# Side-chain replacements in an antibody Fv modelled against Leifsonia phosphoglycerate mutase

Target, phosphoglycerate mutase from Leifsonia (possibly a single domain): MTSSPTRFLLVRHGETDWNRQGRVQGHTDIPLNDLGRAQALAAADVLSSAEPTRIIASPLGRAAETAAIITEAIGGPAVETEADFIEMQYGEAEGAVWQDIRHLYSDGVVPGAEARPAVLERSTAALRRLAAESTGTVIVASHGGVINGLTRHTTSPDEFPGSADNGSITEFAVSGSDIRFVGRTRIDAAVNVEA

Starting Fv, comprising heavy-chain (HC) and light-chain (LC) variable domains: VH: EVQLQQSGTVLARPGASVKMSCKASGYKYTYFTIHWVKQRPGQGLEWIGTIFLEFGITSYNQKFKGKAKLTAVTSASTAYMEVSSLTNEDSAVYYCTRLVITRHTIRYYWGQGTSVTVSS VL: DVLMTQTPLSLPVSLGDQASISCRSSQSLLNSYAYLFFEWYLQKPGQSPKLLIYKVSNRASGVPDRFSGSGSGTDFTLKISRVEAEDLGVYYCFQGYGPWTFGGGTKLEIK

The predicted pose of the binder on its target:
């Protein structure tokens, strides 16, 4: 029983003002800023030939808006919501400027935060389930915590491409329980946005 | 070409509410982001807030939270702003602007403005 | 939030004069993406603001080359090399990265 792997293109949502400010951003529903909307459109240009069978978003508005911009620009399917791609919950760190508080968490423990293995467990389970339910290419708008966790899980330290930037596209191939990192495409809305 | 048509002049009483409209046309994509701006007579420009029409996602200048309410009807390409509990300080021209993004530019297109006069 | 301070508030000129308008931001715009959203507008009586300069120094379509924008960091300047009657009105600087802020305006008017 072998079938072609399902191709997943995970897009980190466009920039928000909390990203701009360096604030820890988990479940607080901060919208895209105008640079973030430009980044989503730049991602759509990269995705213009992907021909996705599904476009899925985290339930947070910044991811949903990113997916909406992409699907409209490429003439894709309606955006679906998947709770398992929601960002990591950051507990008491939520909304704080990370640079101001990072010294308080030198042991890596933030009270009330979701454990990184739990984020990875729900995101890998979602990828496997969706691969069984889908054919071809699936676009997913999600978050840095989810995407970076999946990427670290599927690469060696030497292969790790770095943290996902806003609007970047990270590709995974999923077959059965196997999740394989394929590559990352960066977008550069800041350089490419001119007359 | 991008056009924004705003609703007409409003004469209103203190304590009332006014709801004005901003209809967009001439842009290839049906998604849009509308920013709203206030300008009192003889004064400068002040940002009120932003709406992404498809999901009605809003962001407000803190000064206008509770005073202005942004809504939209995506199928009609129309954004709305309601200003409540009107006082003389709300007498202004209200502009909508539409964000237009291409791979080469970020531009804001301005409506003609809606004049609101609050008088007793 | 980035505060935008314009000077002068009023700039009386004779036709043919050179004019210079200053805008100062409370935070550097070069250390962020804010320069992409820095613009100059002209507003004539009874009209909406009209874009003159975007991305600090780029003239919008149809804007005469007598208009030029420059600046870096916190200091930005709009220059008009030879003022014409159609240039009269109120000039605003603008930044749109994050919460929008406008300068207080500079009224260019005849002496």

The site was largely helical. It ran from target D34 through R37 and L41 to D45, and took in a neighbouring helix bearing E65 and E72, with loop residues such as E15 and P31 nearby. Residues are numbered sequentially along each chain. All structures and outcomes were computational predictions, and none was measured in a laboratory. Each candidate was built on, and compared with, the best design up to that point, called the baseline.

## CDR-H1 and the light-chain loops

HC T33K/LC G98T was expected to make binding far weaker. HC T33 had lain against target R37 and hydrogen-bonded to it, while LC G98 only grazed target D17 and R20. The candidate had no reliable pose. A lysine beside an arginine could be repelled, but the two replacements could not be separated.

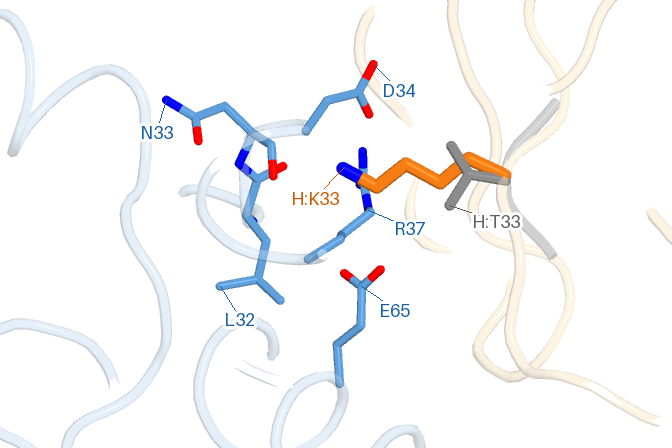
HC T33K, overlaid on the earlier pose near target D34, R37 and E65, with the old side chain gray, the new one orange and target residues blue. Only one of the repeated predictions is pictured each time, with dashes for its possible hydrogen bonds; only those that persist from model to model count as bonds in the text.

Benchmarked against the baseline, HC T33L ranked far lower for predicted binding. No dependable pose emerged. Leucine is larger than threonine and lacks a hydroxyl, so crowding or loss of the hydrogen bond to target R37 was a plausible cause.

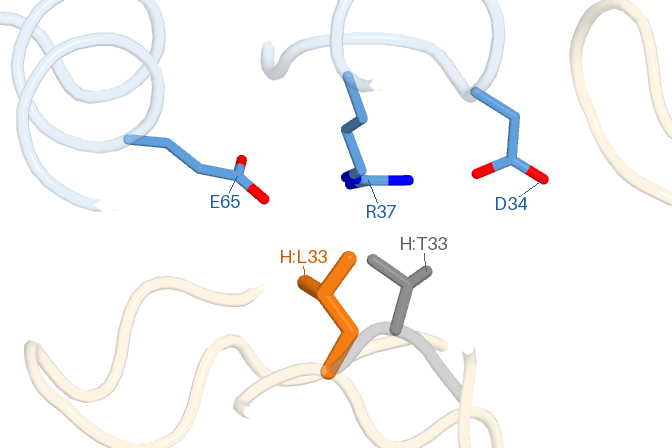
HC T33L with target D34, R37 and E65.

In simulations of the complex, HC Y29F was predicted to bind much less favorably than the baseline. The tyrosine had rested against target E72, and the candidate could not be placed with confidence. Only a hydroxyl was removed, and the starting contacts did not explain so large an effect.

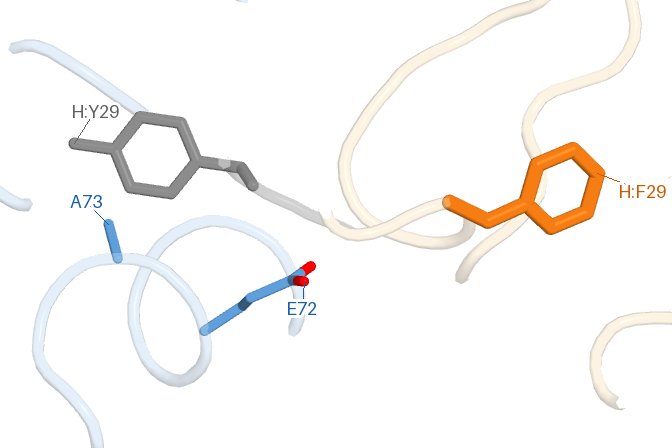
HC Y29F, overlaid on the earlier pose beside target E72 and A73.

With LC F37V, the modelled hold on the target was neither tighter nor looser. Phenylalanine had covered target D34 and L35, whereas valine reached only L35. The pose shifted: HC T30 lost its hydrogen bonding to target E72, HC K28 formed a salt bridge there, and HC Y31 moved from target I69 to E65. Gains and losses may have cancelled, and the replacement was not kept.

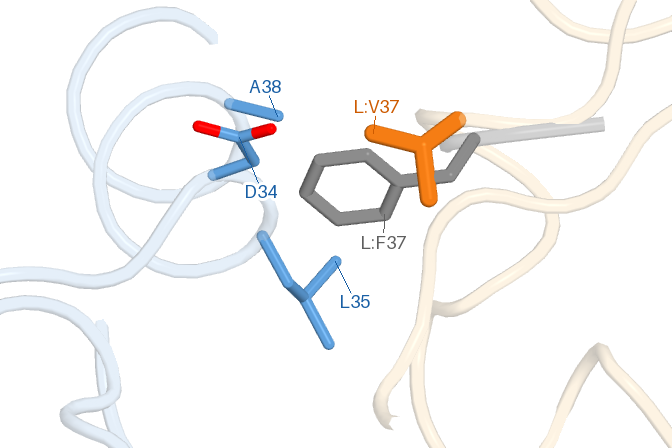
LC F37V near target D34, L35 and A38, with the old binder overlaid on the new pose.

Predicted binding strength for LC G98V seemed far lower than for the baseline. The glycine had made only marginal contact with target D17 and R20, yet valine left no credible pose. CDR-L3 may have needed the space or backbone freedom of glycine next to LC Y97, which hydrogen-bonded to target E15.

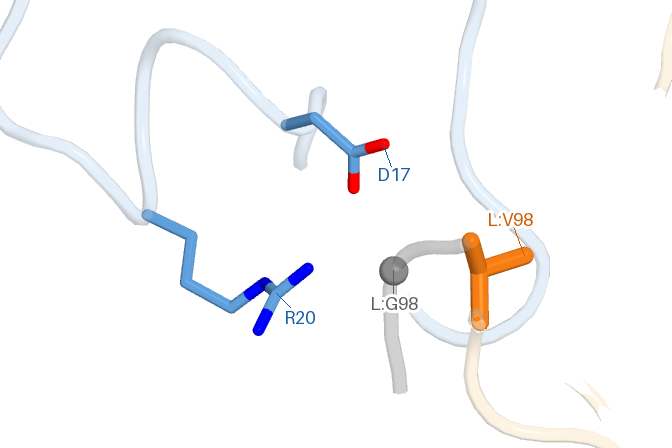
LC G98V with target D17 and R20.

## CDR-H3, CDR-L3 and CDR-H2

When HC L99F/H104L was introduced, the predicted verdict for binding was severe impairment. HC L99 had sat against target D34 and R37, and HC H104 had brushed target N192, V193 and E194. The candidate's placement was uncertain. A phenyl ring might have crowded the centre of the site, although neither replacement was tested alone.

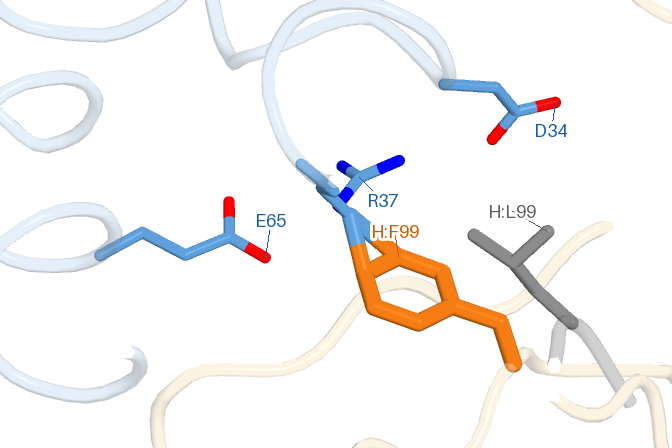
HC L99F with target D34, R37 and E65.

There was reason to expect that LC G98W made binding much weaker. Exchanging the glycine near target D17 and R20 for the largest side chain again gave no reliable pose. Together with the valine and threonine candidates, this suggested little tolerance for added bulk here.

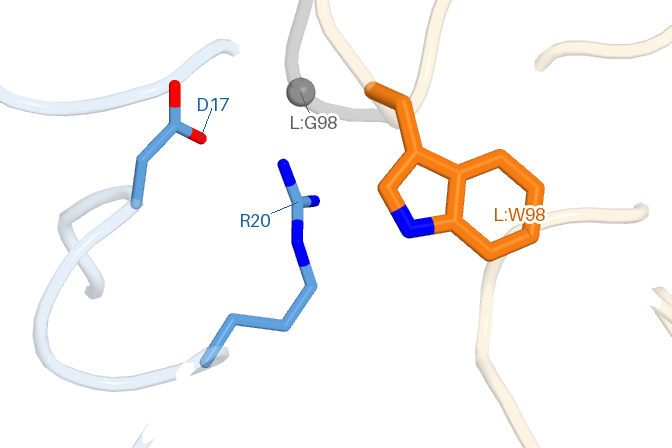
LC G98W with target D17 and R20.

HC F55N ranked above the baseline for predicted binding. Phenylalanine had lain on target A64, E65 and A68, whereas asparagine hydrogen-bonded to the backbone of target D29. As the pose shifted, HC Y31 traded target I69 for E65, HC I57 reached target I30, HC I101 reached target I69, and HC T30 lost its hydrogen bonding to target E72. Much of this rearrangement had also accompanied LC F37V without benefit, so the small amide's fit to the target loop was a plausible source of the gain. This candidate became the baseline.

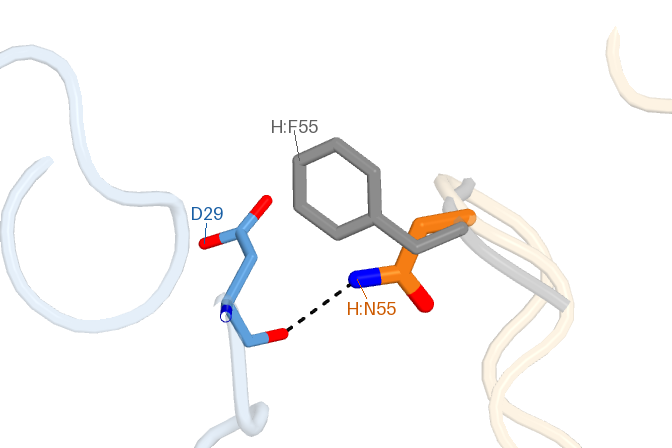
HC F55N beside target D29, with the old binder overlaid on the new pose.

## CDR-H1 and CDR-H3 along the target helices

In simulations, HC Y29S was computed to bind about as favorably as the baseline. In this pose the tyrosine only skimmed target E72, and serine made no persistent contact, so little appeared to be lost. The contrast with HC Y29F might have reflected the changed baseline or serine's hydroxyl. The replacement was not kept.

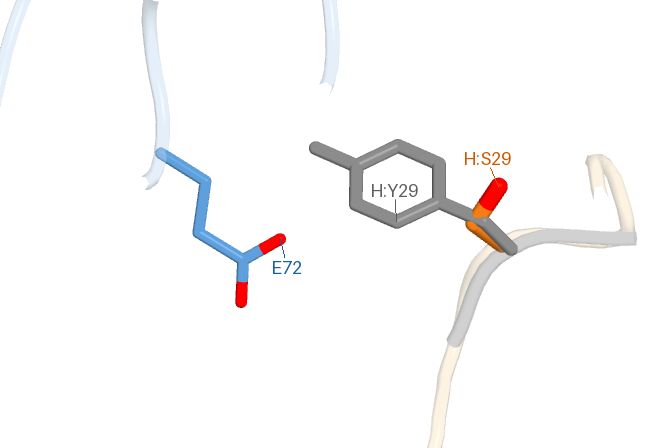
HC Y29S with target E72.

HC I101L/R107Y tightened the modelled hold on the target. At HC 101, isoleucine had contacted target R37, L41 and I69, while leucine settled along one helix, on R37, A38 and L41. Neither residue at HC 107 made lasting target contact. HC R103 regained a salt bridge to target D45 seen in the starting design, while HC I57 left target I30 and HC I106 left target A38. Leucine may have fitted the helix better, or tyrosine may have altered the loop indirectly. Neither could be credited alone, and both were carried forward.

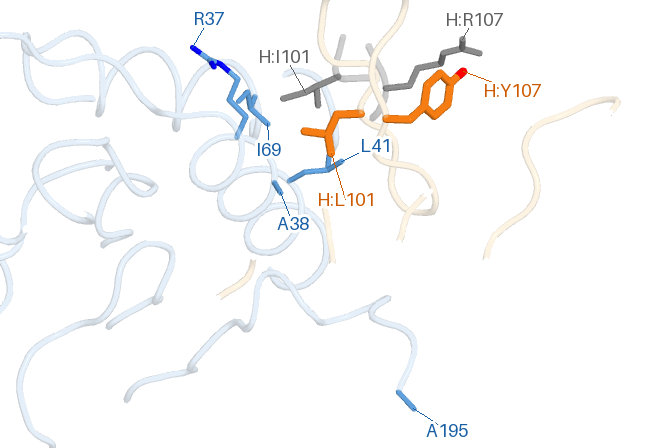
HC I101L/R107Y with target R37, A38, L41 and I69.

Computed binding strength for HC Y29N/T102V appeared far below that of the baseline. In the updated baseline, HC Y29 contacted target I69 and E72 and hydrogen-bonded to the latter; asparagine retained only the E72 interactions. HC V102 grazed target L41, as threonine had, and also N192. The pose moved, separating HC Y31 from target E65 and HC F52 from target P31, while HC T33 closed on target R37 and LC Y33 on target A189. The movement may have mattered more than the local changes, but could not be assigned to either replacement.

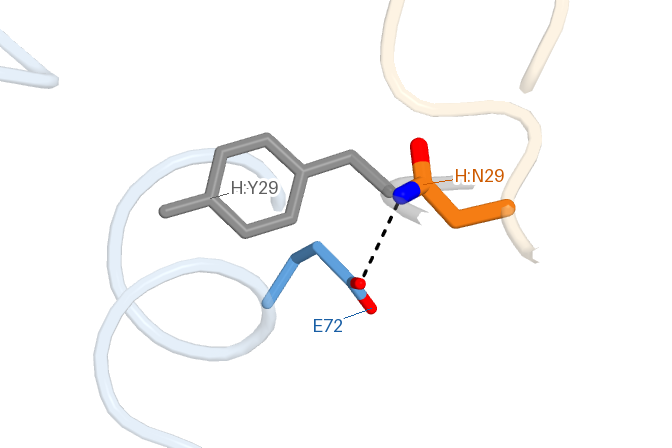
HC Y29N beside target E72, with the old binder overlaid on the new pose.

For HC Y31D/LC G96A, the prediction was a large impairment of binding. HC Y31 had lain across target E65 and A68, whereas LC G96 had no regular target contact. No trustworthy pose was obtained. Aspartate removed the aromatic surface and would have brought negative charge toward a glutamate, a reasonable explanation that this pair could not confirm.

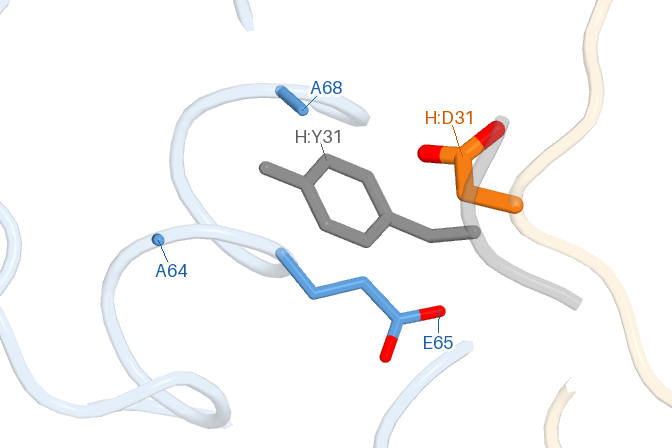
HC Y31D, overlaid on the earlier pose near target A64, E65 and A68.

HC T33S was expected to strengthen binding. Serine preserved the hydrogen bond to target R37, and HC F52 took over from HC L99 in resting against that arginine. Removing a methyl group may have let these side chains settle more closely. A preference for a small hydroxyl-bearing residue also fitted the earlier lysine and leucine candidates. HC T33S joined the baseline.

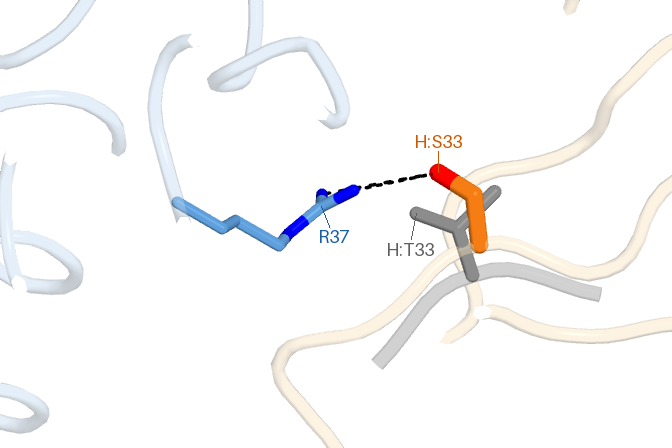
HC T33S with target R37.

## CDR-L1 and CDR-H2 at the edges of the site

Set against the baseline, LC L36V ranked far lower for predicted binding. Leucine had reached target A190, but the shorter valine made no sustained contact. The pose shifted, and HC Y31, F52 and L101 lost contact with target A68, E65 and A38, respectively. A new hydrogen bond from HC R103 to the backbone of target A73 apparently did not compensate. The leucine may therefore have helped orient the whole Fv.

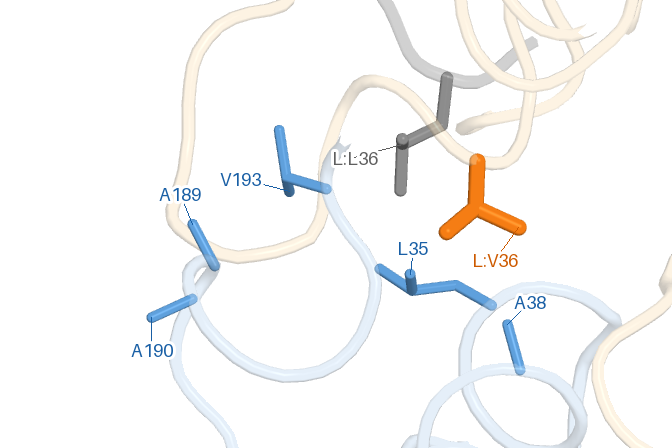
LC L36V with target L35, A189, A190 and V193.

The HC I57S/LC G96A candidate was predicted to bind less favorably than the baseline. Serine still touched target P31, as isoleucine had, and LC 96 remained without stable target contact. The contacts thus offered no clear explanation. Reduced nonpolar surface against the proline and an altered CDR-L3 backbone were both possible, and the baseline was retained.

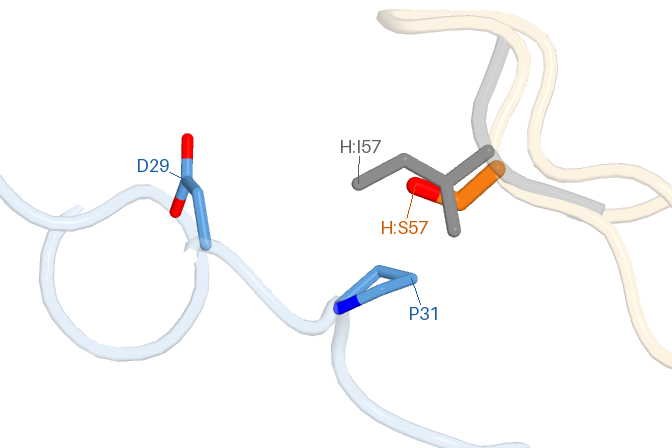
HC I57S with target D29 and P31.

## The assembled interface

The best design carried HC T33S/F55N/I101L/R107Y and an unchanged LC. It ranked far above the starting Fv for predicted binding, and its interface was modelled with confidence.

Final sequence: VH: EVQLQQSGTVLARPGASVKMSCKASGYKYTYFSIHWVKQRPGQGLEWIGTIFLENGITSYNQKFKGKAKLTAVTSASTAYMEVSSLTNEDSAVYYCTRLVLTRHTIYYYWGQGTSVTVSS VL: DVLMTQTPLSLPVSLGDQASISCRSSQSLLNSYAYLFFEWYLQKPGQSPKLLIYKVSNRASGVPDRFSGSGSGTDFTLKISRVEAEDLGVYYCFQGYGPWTFGGGTKLEIK

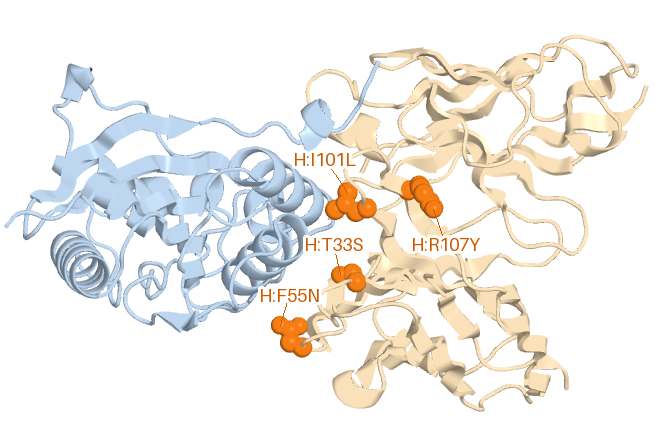
The final complex, with the target pale blue, the binder pale orange and side chains differing from the start as orange spheres.

The predictions favored a polar centre surrounded by close packing. HC H35 and Y108 hydrogen-bonded to target D34, and LC Y97 to target E15, while HC R103 paired with target D45; none of these positions was varied. Target R37 was best matched by a small hydroxyl-bearing residue at HC 33, with HC F52 and L101 alongside. Asparagine was preferred to phenylalanine at HC 55, although its bond to target D29 was not among the final contacts.

Around this centre, the models favored a leucine at LC 36 long enough to reach target A190, and glycine at LC 98. With less certainty, because the replacements were paired, they supported tyrosine at HC 31, isoleucine at HC 57, leucine at HC 99 and 101, and tyrosine at HC 107. LC 37 tolerated valine, and HC 29 gave mixed results. The predictions argued against bulk at HC 33 or LC 98, shortening LC 36 and, more tentatively, placing like charges beside target R37 or E65.